# Mutating a minibinder against ATP synthase subunit epsilon

The target is F0F1 ATP synthase subunit epsilon from Pseudoalteromonas.

Target sequence: MFSSSMSLKILLPYKVFAQHAEVKHIVAMTRYGAFGILANRLDCVMALSASILECELNDTQRIYIAIDEGMLVKTGNRVFISVRNAVTGLDLHQLRRAVNKQFLQQNEQEKILSRVLAKMESRFIRGLTTFNQR

Starting binder: MESESEEENREKFRRLRALFRLALPKLREKGEEELARAFSVHLDTTEDFVPDEEDLQGFAAALSFVIRRVTGGNPEEEERYIRALREILS

Modelled complex:
């Protein structure tokens, strides 16, 4: 009996965040709950939630990656994940904190930054001439 | 320097990304807002990505997997999407 494995590639907007050639099991979080991905499962496309991605690379190694929302594609033995942001290399407590603080709070920080930028853009725009939004 | 094969894959991917972009409003019309948002993230993350041939095959399969939802079960519209995919990958 041979074991099956998958390849995993994770992309961020500017770079390939991670590549792993032999991944045994992936647990990803969707709006419908946690979903386990194995090489012998059917192909799929799913929307990912901000959460902790669990990857079992081989029998002795697991890694955890805090991810923001994005897309997962599985075709055959290949898994491709496109996410807005990702962080790894921390213990699980710290990764959970990063999800709550960076990704979920990022929505609130984006609202605050958006209000600050709107004020700055208003003053800045009066010196220039950009009027797509009135 | 980009090889001939990389230039070809970049162009195929540009066309494939255009089909992903066309699917966005149709997904939203069908109430698939989360999948539409996932497609939008995919488009944002892959703007500068240069795929190999296996990447292209995977992304094309992902789109064909979703085509049934965006066509609403219309076989002529579904075939139009599939034909476009075949042409891109040929």
């Amino acid at each position: 009996m041979f074991s099956s494995s998958m390849s995993l590639k994770i992309l961020l907007p500017y770079k390939v965040f991670a590549q792993h050639a032999e991944v045994k099991h992936i647990v990803a979080m969707t709006r419908y709950g946690a979903f386990g991905i194995l090489a012998n499962r059917l192909d799929c496309v799913m929307a990912l939630s901000a959460s902790i991605l669990e990857c079992e690379l081989n029998d002795t190694q697991r890694i955890y990656i805090a991810i923001d929302e994005g897309m997962l594609v599985k075709t055959g033995n290949r898994v491709f994940i496109s996410v807005r942001n990702a962080v790894t290399g921390l213990d699980l407590h710290q990764l959970r904190r990063a999800v709550n603080k960076q990704f979920l709070q990022q929505n609130e920080q984006e609202k605050i930054l958006s209000r600050v930028l709107a004020k700055m853009e208003s003053r800045f725009i009066r010196g220039l001439t950009t009027f797509n939004q009135r | 320097m980009e090889s001939e094969s990389e230039e070809e894959n970049r162009e195929k991917f540009r066309r494939l990304r255009a089909l992903f972009r066309l699917a966005l409003p149709k997904l939203r019309e069908k109430g698939e807002e989360e999948l539409a948002r996932a497609f939008s993230v995919h488009l944002d993350t892959t703007e500068d990505f240069v795929p190999d041939e296996e990447d292209l095959q995977g992304f094309a399969a992902a789109l064909s997997f979703v085509i049934r939802r965006v066509t609403g079960g219309n076989p002529e519209e579904e075939e139009r999407y599939i034909r476009a995919l075949r042409e891109i990958l040929s």

Every structure and binding outcome here is a computer prediction, not a measurement.

## Design 1

Q: Is Phe49→Ser predicted to make the starting binder stickier to the target?

A: No, far less sticky. Phe49, in a binder loop, rests against the target's Lys9 and Leu11. With serine, no reliable complex emerges, probably because a small polar side chain cannot cover that surface as the ring does. The starting binder remains the current lead.

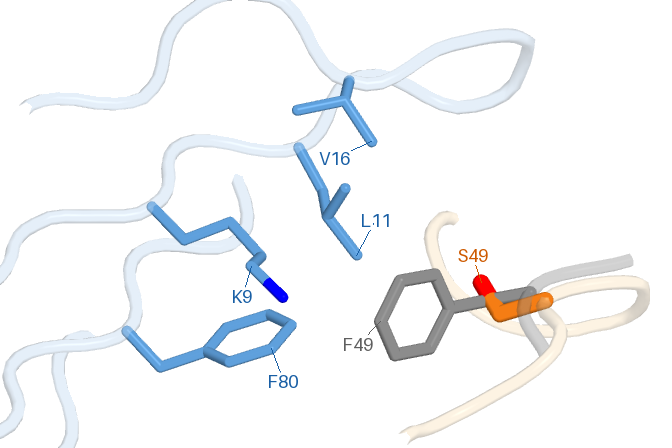
Phe49→Ser, overlaid on the earlier pose near target Lys9 and Leu11, with the old side chain gray, the new one orange and target residues blue. These views use one predicted model apiece and draw its polar contacts as dashes; the text follows the consensus of the predictions, so the two can differ.

## Design 2

Q: Evaluate Leu35→Ala with Gln57→Asn: better binder, worse binder, or equivalent?

A: A much worse binder, as predicted, with no dependable pose. Leu35 in helix 2 only grazes target Ala47, and Gln57 in helix 3 only grazes target Arg78. Such light contacts hardly explain the loss. Leucine may support the binder's fold, but neither mutation is tested alone.

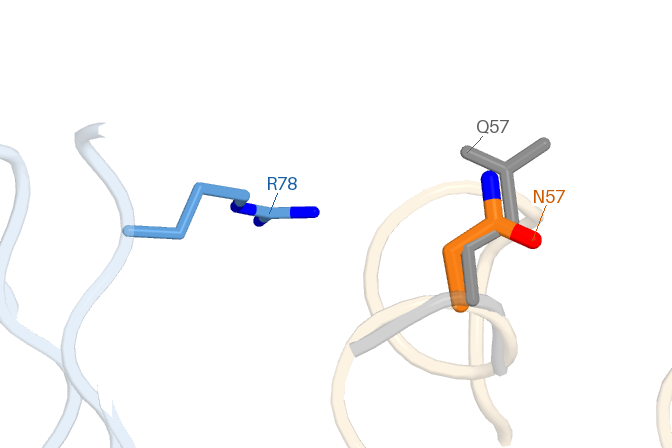
Gln57→Asn beside target Arg78.

## Design 3

Q: Can Arg37→Trp be expected to benefit engagement of the target?

A: No, it is predicted to be detrimental. Arg37 in helix 2 forms a salt bridge with target Glu69. Tryptophan still touches that glutamate and hydrogen-bonds to it, but cannot complement its charge, a likely reason for the decline. Binder Thr45 also loses its hydrogen bond to target Ser82.

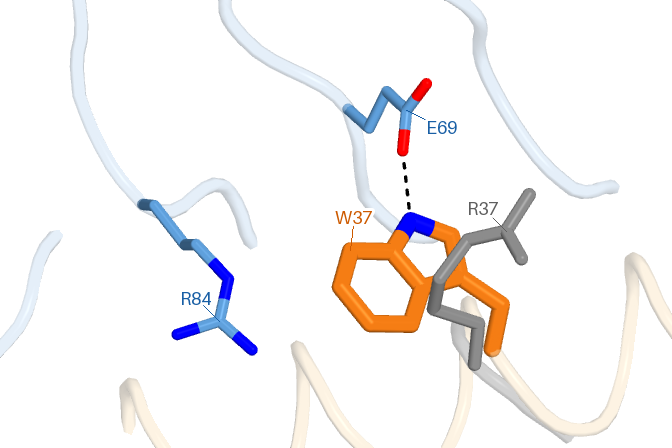
Arg37→Trp near target Glu69 and Arg84.

## Design 4

Q: Does Phe59→Arg make the modelled binder stickier?

A: No, about equally sticky. Phe59 in helix 3 lies against target Phe80, whereas arginine merely brushes target Leu11. The binder shifts, loosening its Thr45 from target Leu12 and Ser82, while its Arg37 gains a backbone hydrogen bond with target Arg84. Gains and losses may cancel, and the current lead keeps Phe59.

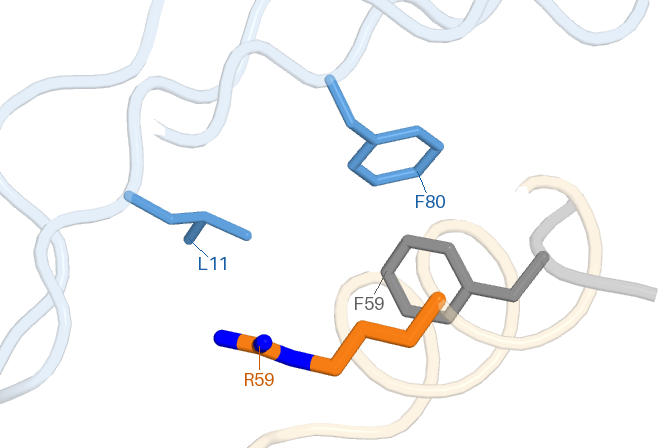
Phe59→Arg near target Leu11 and Phe80.

## Design 5

Q: Evaluate Phe49→His: is the predicted binder better, worse, or equivalent?

A: Worse. Where phenylalanine leans on target Lys9 and Leu11, histidine only skims Leu11 and Val16. The pose moves, and binder helix 3 loses contacts with target Phe80, Val73 and Cys44. Histidine costs less than serine, suggesting that a ring helps here and a nonpolar ring helps more.

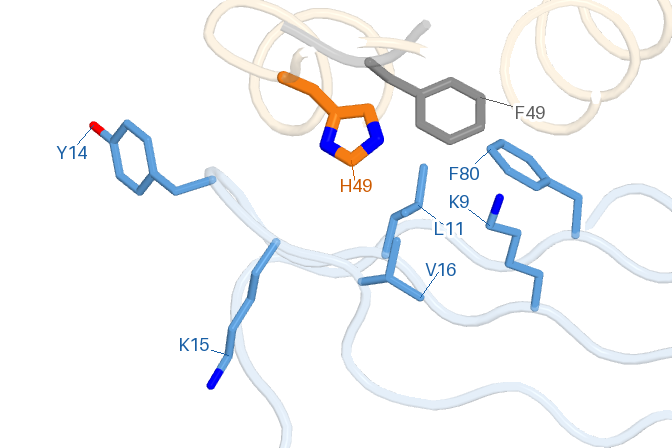
Phe49→His among target Lys9, Leu11 and Val16.

## Design 6

Q: Can Asp55→Glu be regarded as beneficial for predicted binding?

A: Yes, it is beneficial. At this helix 3 position, both acids form a salt bridge with target Lys9 and lie against target Phe80. The partners are unchanged, so they do not explain the gain, though the extra methylene may let the carboxylate reach lysine more comfortably. The Glu55 design becomes the current lead.

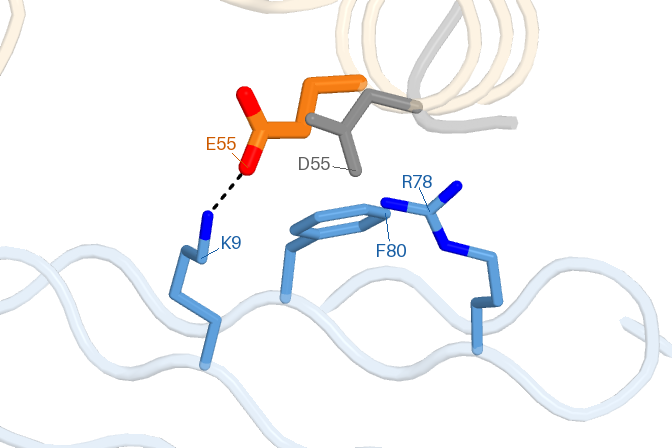
Asp55→Glu near target Lys9, Arg78 and Phe80.

## Design 7

Q: Should we expect Phe65→His to make this binder stickier?

A: No, it is computed to be about equally sticky. Phe65 in helix 3 covers target Asp43, Cys44, Val45 and Thr75, while the more polar histidine makes only glancing contact with Asp43 and Val45. New salt bridges from binder Asp52 and Glu55 to target Arg78 may compensate. Phe65 stays.

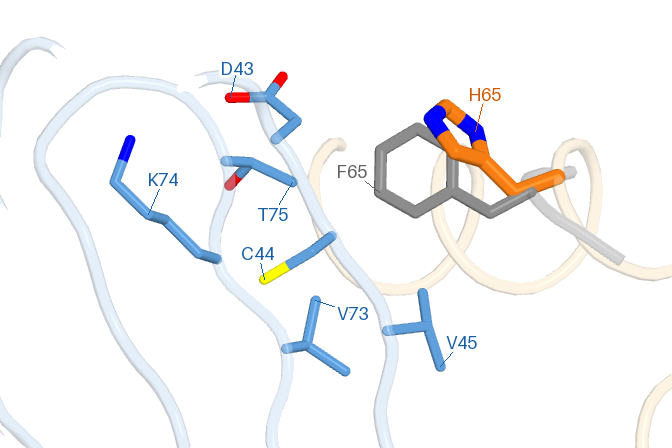
Phe65→His beside target Asp43, Cys44, Val45 and Thr75.

## Design 8

Q: Evaluate Glu34→Arg with Val41→Thr, both in helix 2: better, worse, or equivalent?

A: Far worse by prediction, and no credible binding pose is found. Glu34 pairs with target Arg31, so arginine would replace attraction with repulsion. Val41 nestles against target Gly70, Ser82, Val83 and Arg84, where threonine would swap a methyl for a hydroxyl. Either mutation could be responsible.

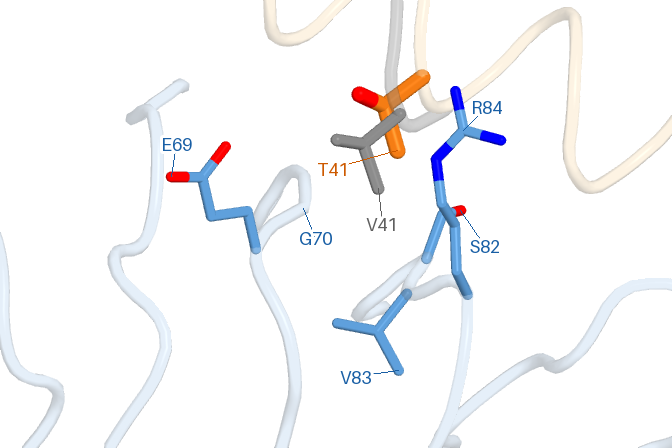
Val41→Thr near target Gly70, Ser82, Val83 and Arg84.

## Design 9

Q: Can Val41→Ile with Glu54→Gln be expected to benefit target engagement?

A: Yes, the pair is predicted to be beneficial. The longer Ile41 keeps target Gly70, Val83 and Arg84 and trades Ser82 for Glu69. In helix 3, Gln54 still lies against target Arg78, with a hydrogen bond replacing the salt bridge. Binder Ala62 also gains contact with target Val45. Fuller nonpolar packing may help, but the credit cannot be divided. Both mutations enter the current lead.

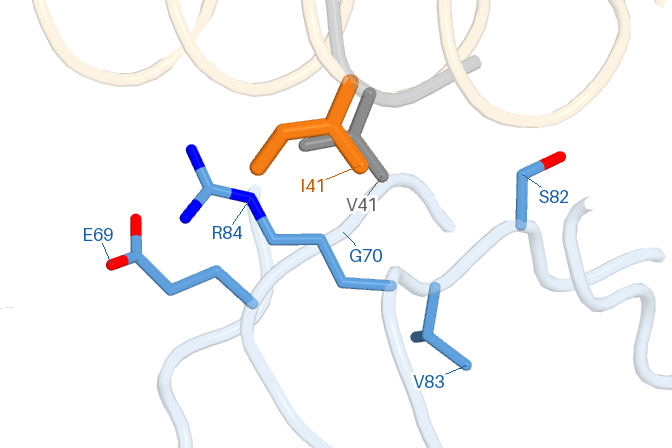
Val41→Ile near target Glu69, Gly70, Val83 and Arg84.

## Design 10

Q: Does Phe20→Leu make the binder stickier in the prediction?

A: No, much less sticky. Neither side chain at this helix 1 position touches the target consistently, so direct contacts offer no explanation. Perhaps the larger ring braces the helices that do the binding.

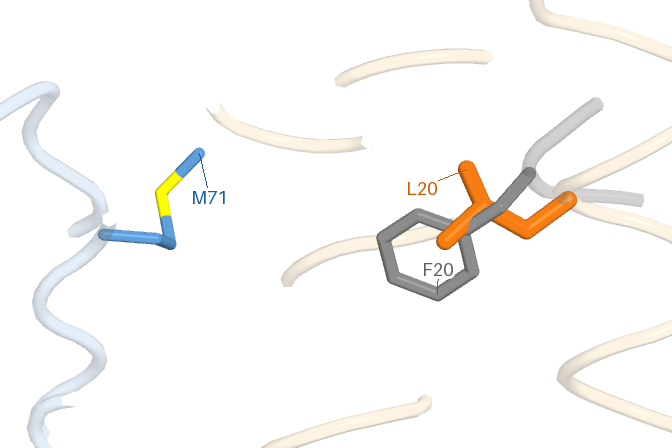
Phe20→Leu with target Met71.

## Design 11

Q: Evaluate Gly58→Ala: better binder, worse binder, or equivalent?

A: A better binder, computationally. Gly58 in helix 3 makes only faint contact with target Val73 and Thr75, whereas alanine's methyl settles against target Phe80. It plausibly fills a small nonpolar gap, and alanine also generally stabilizes helices more than glycine does. Ala58 joins the current lead.

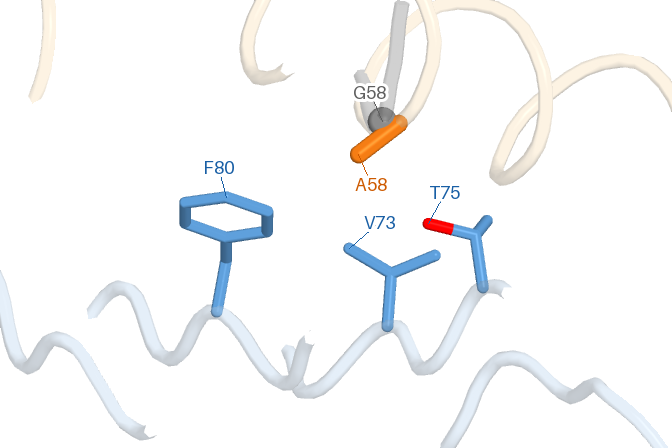
Gly58→Ala among target Val73, Thr75 and Phe80.

## Design 12

Q: Can Ala62→Phe be regarded as beneficial for modelled binding?

A: No, it is strongly detrimental. Both side chains at this helix 3 position meet target Val45, Met71 and Val73, so the added bulk finds no new partner. Meanwhile, binder Phe65 loses target Asp43 and Cys44. The ring probably props the helix away from a patch that a methyl already fits.

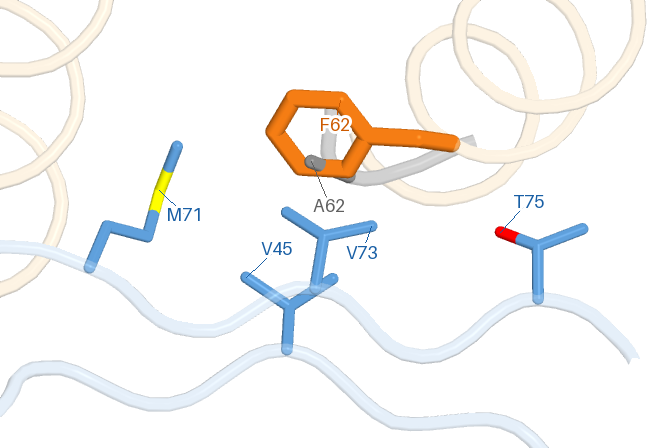
Ala62→Phe against target Val45, Met71 and Val73.

## Design 13

Q: Is Phe49→Ile predicted to make this binder stickier?

A: No, far less sticky. Isoleucine keeps the loop's contact with target Leu11, yet binder Thr45 loses target Leu11 and Ser82, and binder Phe59 loses target Phe80. Hydrophobicity alone seems insufficient. Alongside serine and histidine, this suggests that a flat, nonpolar ring helps seat the neighboring helices.

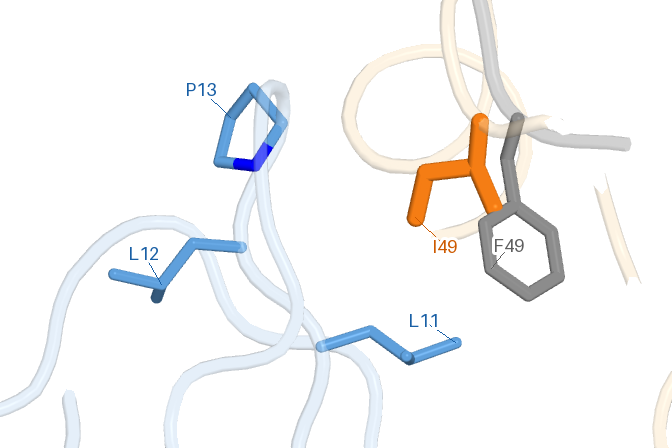
Phe49→Ile near target Leu11, Leu12 and Pro13.

## Design 14

Q: Evaluate Glu55→Tyr: is the modelled binder better, worse, or equivalent?

A: Much worse. The salt bridge to target Lys9 and the contact with target Phe80 give way to a light touch on Leu11. In binder helix 2, Arg37 and Ile41 also lose packing against target Glu69. Since aspartate and glutamate both pair with Lys9, position 55 probably needs a negative charge.

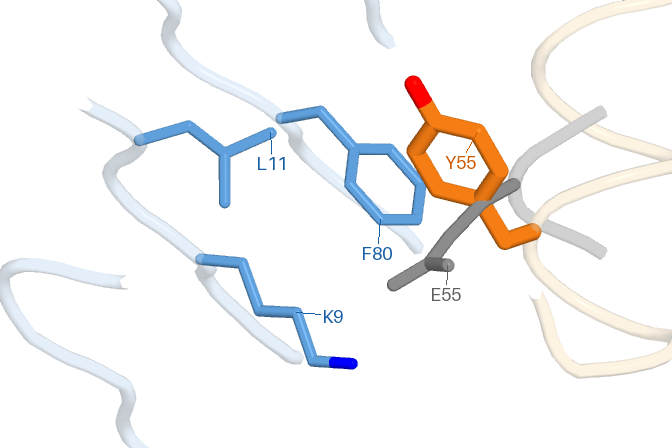
Glu55→Tyr near target Lys9, Leu11 and Phe80.

## Design 15

Q: Can Asp48→Lys be expected to benefit engagement of the target?

A: No, the prediction is sharply detrimental. Asp48, in the loop, just reaches target Tyr14, and lysine presses against it more fully. However, binder Ala62 loses target Val45 and Met71, and binder Phe65 loses target Asp43. The longer side chain may gain its local contact at the expense of helix 3.

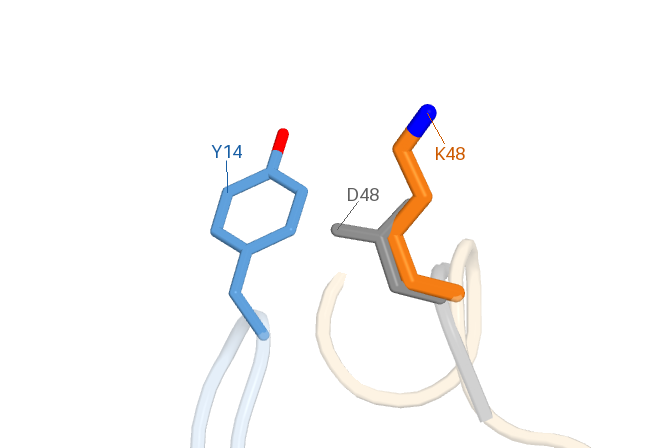
Asp48→Lys beside target Tyr14, with the old binder overlaid on the new pose.

## Design 16

Q: Does Thr46→Lys make the binder stickier, as modelled?

A: No, far less sticky. Thr46 in helix 2 lightly touches target Leu11 and Ser82, while lysine finds no lasting partner. The binder shifts: its Phe49 moves onto target Tyr14 and Lys15, its Arg37 and Ile41 lose packing against target Glu69, and its His42 leaves target Met71. A long, charged side chain may not fit here in the original pose.

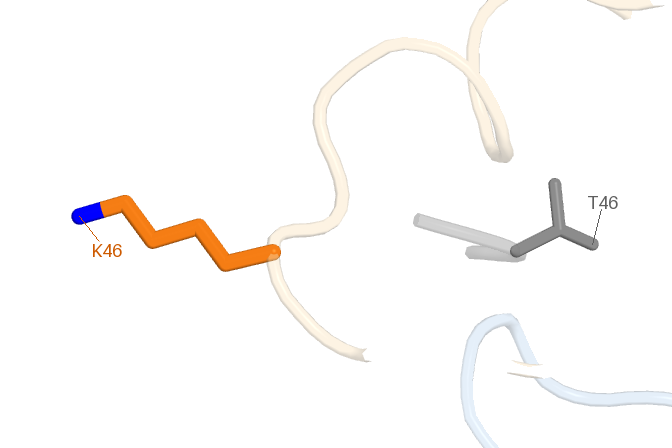
Thr46→Lys, with the old binder overlaid on the new pose and no target residue close enough to draw.

## Design 17

Q: Evaluate Phe39→Ser with Ala58→Arg: better binder, worse binder, or equivalent?

A: A far worse binder by prediction, with no trustworthy pose. Phe39 in helix 2 sits against target Met71, and Ala58 against target Phe80. Serine would strip away nonpolar surface, and arginine would bring bulk and charge where a methyl serves well. Their effects cannot be separated.

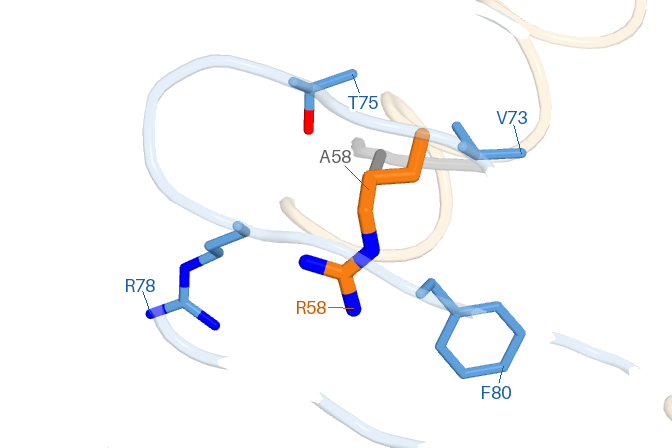
Ala58→Arg near target Val73, Thr75, Arg78 and Phe80.

## Design 18

Q: Can the loop mutations Glu47→Met and Asp48→Glu be regarded as beneficial for predicted binding?

A: No, together they are strongly detrimental. Position 47 has no steady target contact before or after. Glu48 leans more fully on target Tyr14, while binder Ala62 and Phe65 lose the same contacts as with Lys48. That echo suggests length at position 48 matters more than charge, although Met47 may contribute.

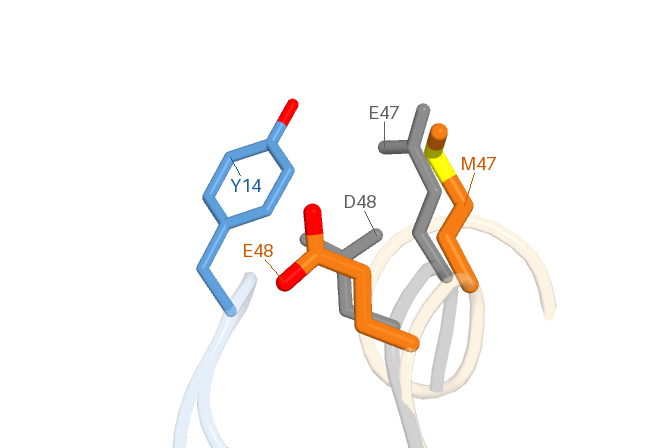
Glu47→Met and Asp48→Glu with target Tyr14, the old binder overlaid on the new pose.

## The final design

The best design is Design 11, which carries Val41→Ile, Glu54→Gln, Asp55→Glu and Gly58→Ala. It is predicted to bind far better than the starting binder, with a confidently modelled interface.

Final binder: MESESEEENREKFRRLRALFRLALPKLREKGEEELARAFSIHLDTTEDFVPDEQELQAFAAALSFVIRRVTGGNPEEEERYIRALREILS

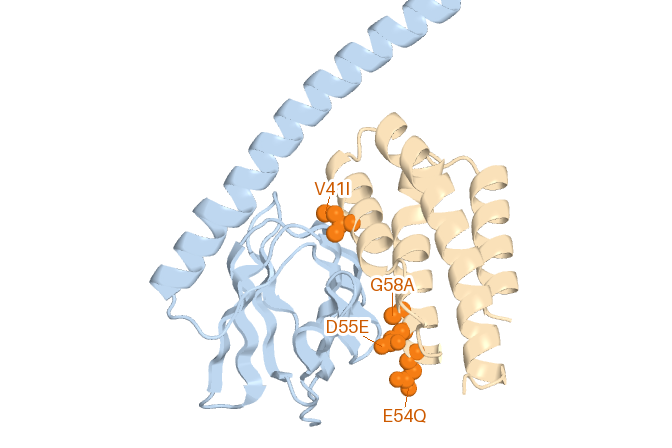
The final complex, with the target pale blue, the binder pale orange and side chains that differ from the start shown as orange spheres.

## What this target wants from a binder

The predictions favor two helices and their connecting loop fitted closely against the target's strands. In binder helix 2, Ala38, Phe39 and His42 meet target Met71, and His42 hydrogen-bonds to target Ser82. Ile41 supplies nonpolar bulk by target Gly70 and Val83, and Thr45 lies along target Leu11 to Pro13. The loop does best with phenylalanine at 49, against target Leu11.

In helix 3, the predictions favor alanine at 58, beside target Phe80, and at 62, against target Val45, Met71 and Val73. Phe59 and Phe65 add aromatic contact, though they tolerate arginine and histidine respectively.

The favored polar pairings are binder Glu55 with target Lys9 and binder Arg37 with target Glu69. Binder Glu34 with target Arg31 and binder Gln54 with target Arg78 also belong to the final interface, but neither is tested alone.

The predictions argue against removing the charges at binder positions 37 and 55, enlarging the side chains at 46, 48 or 62, and replacing Phe49. They also favor keeping Phe20, even though it makes no steady contact with the target.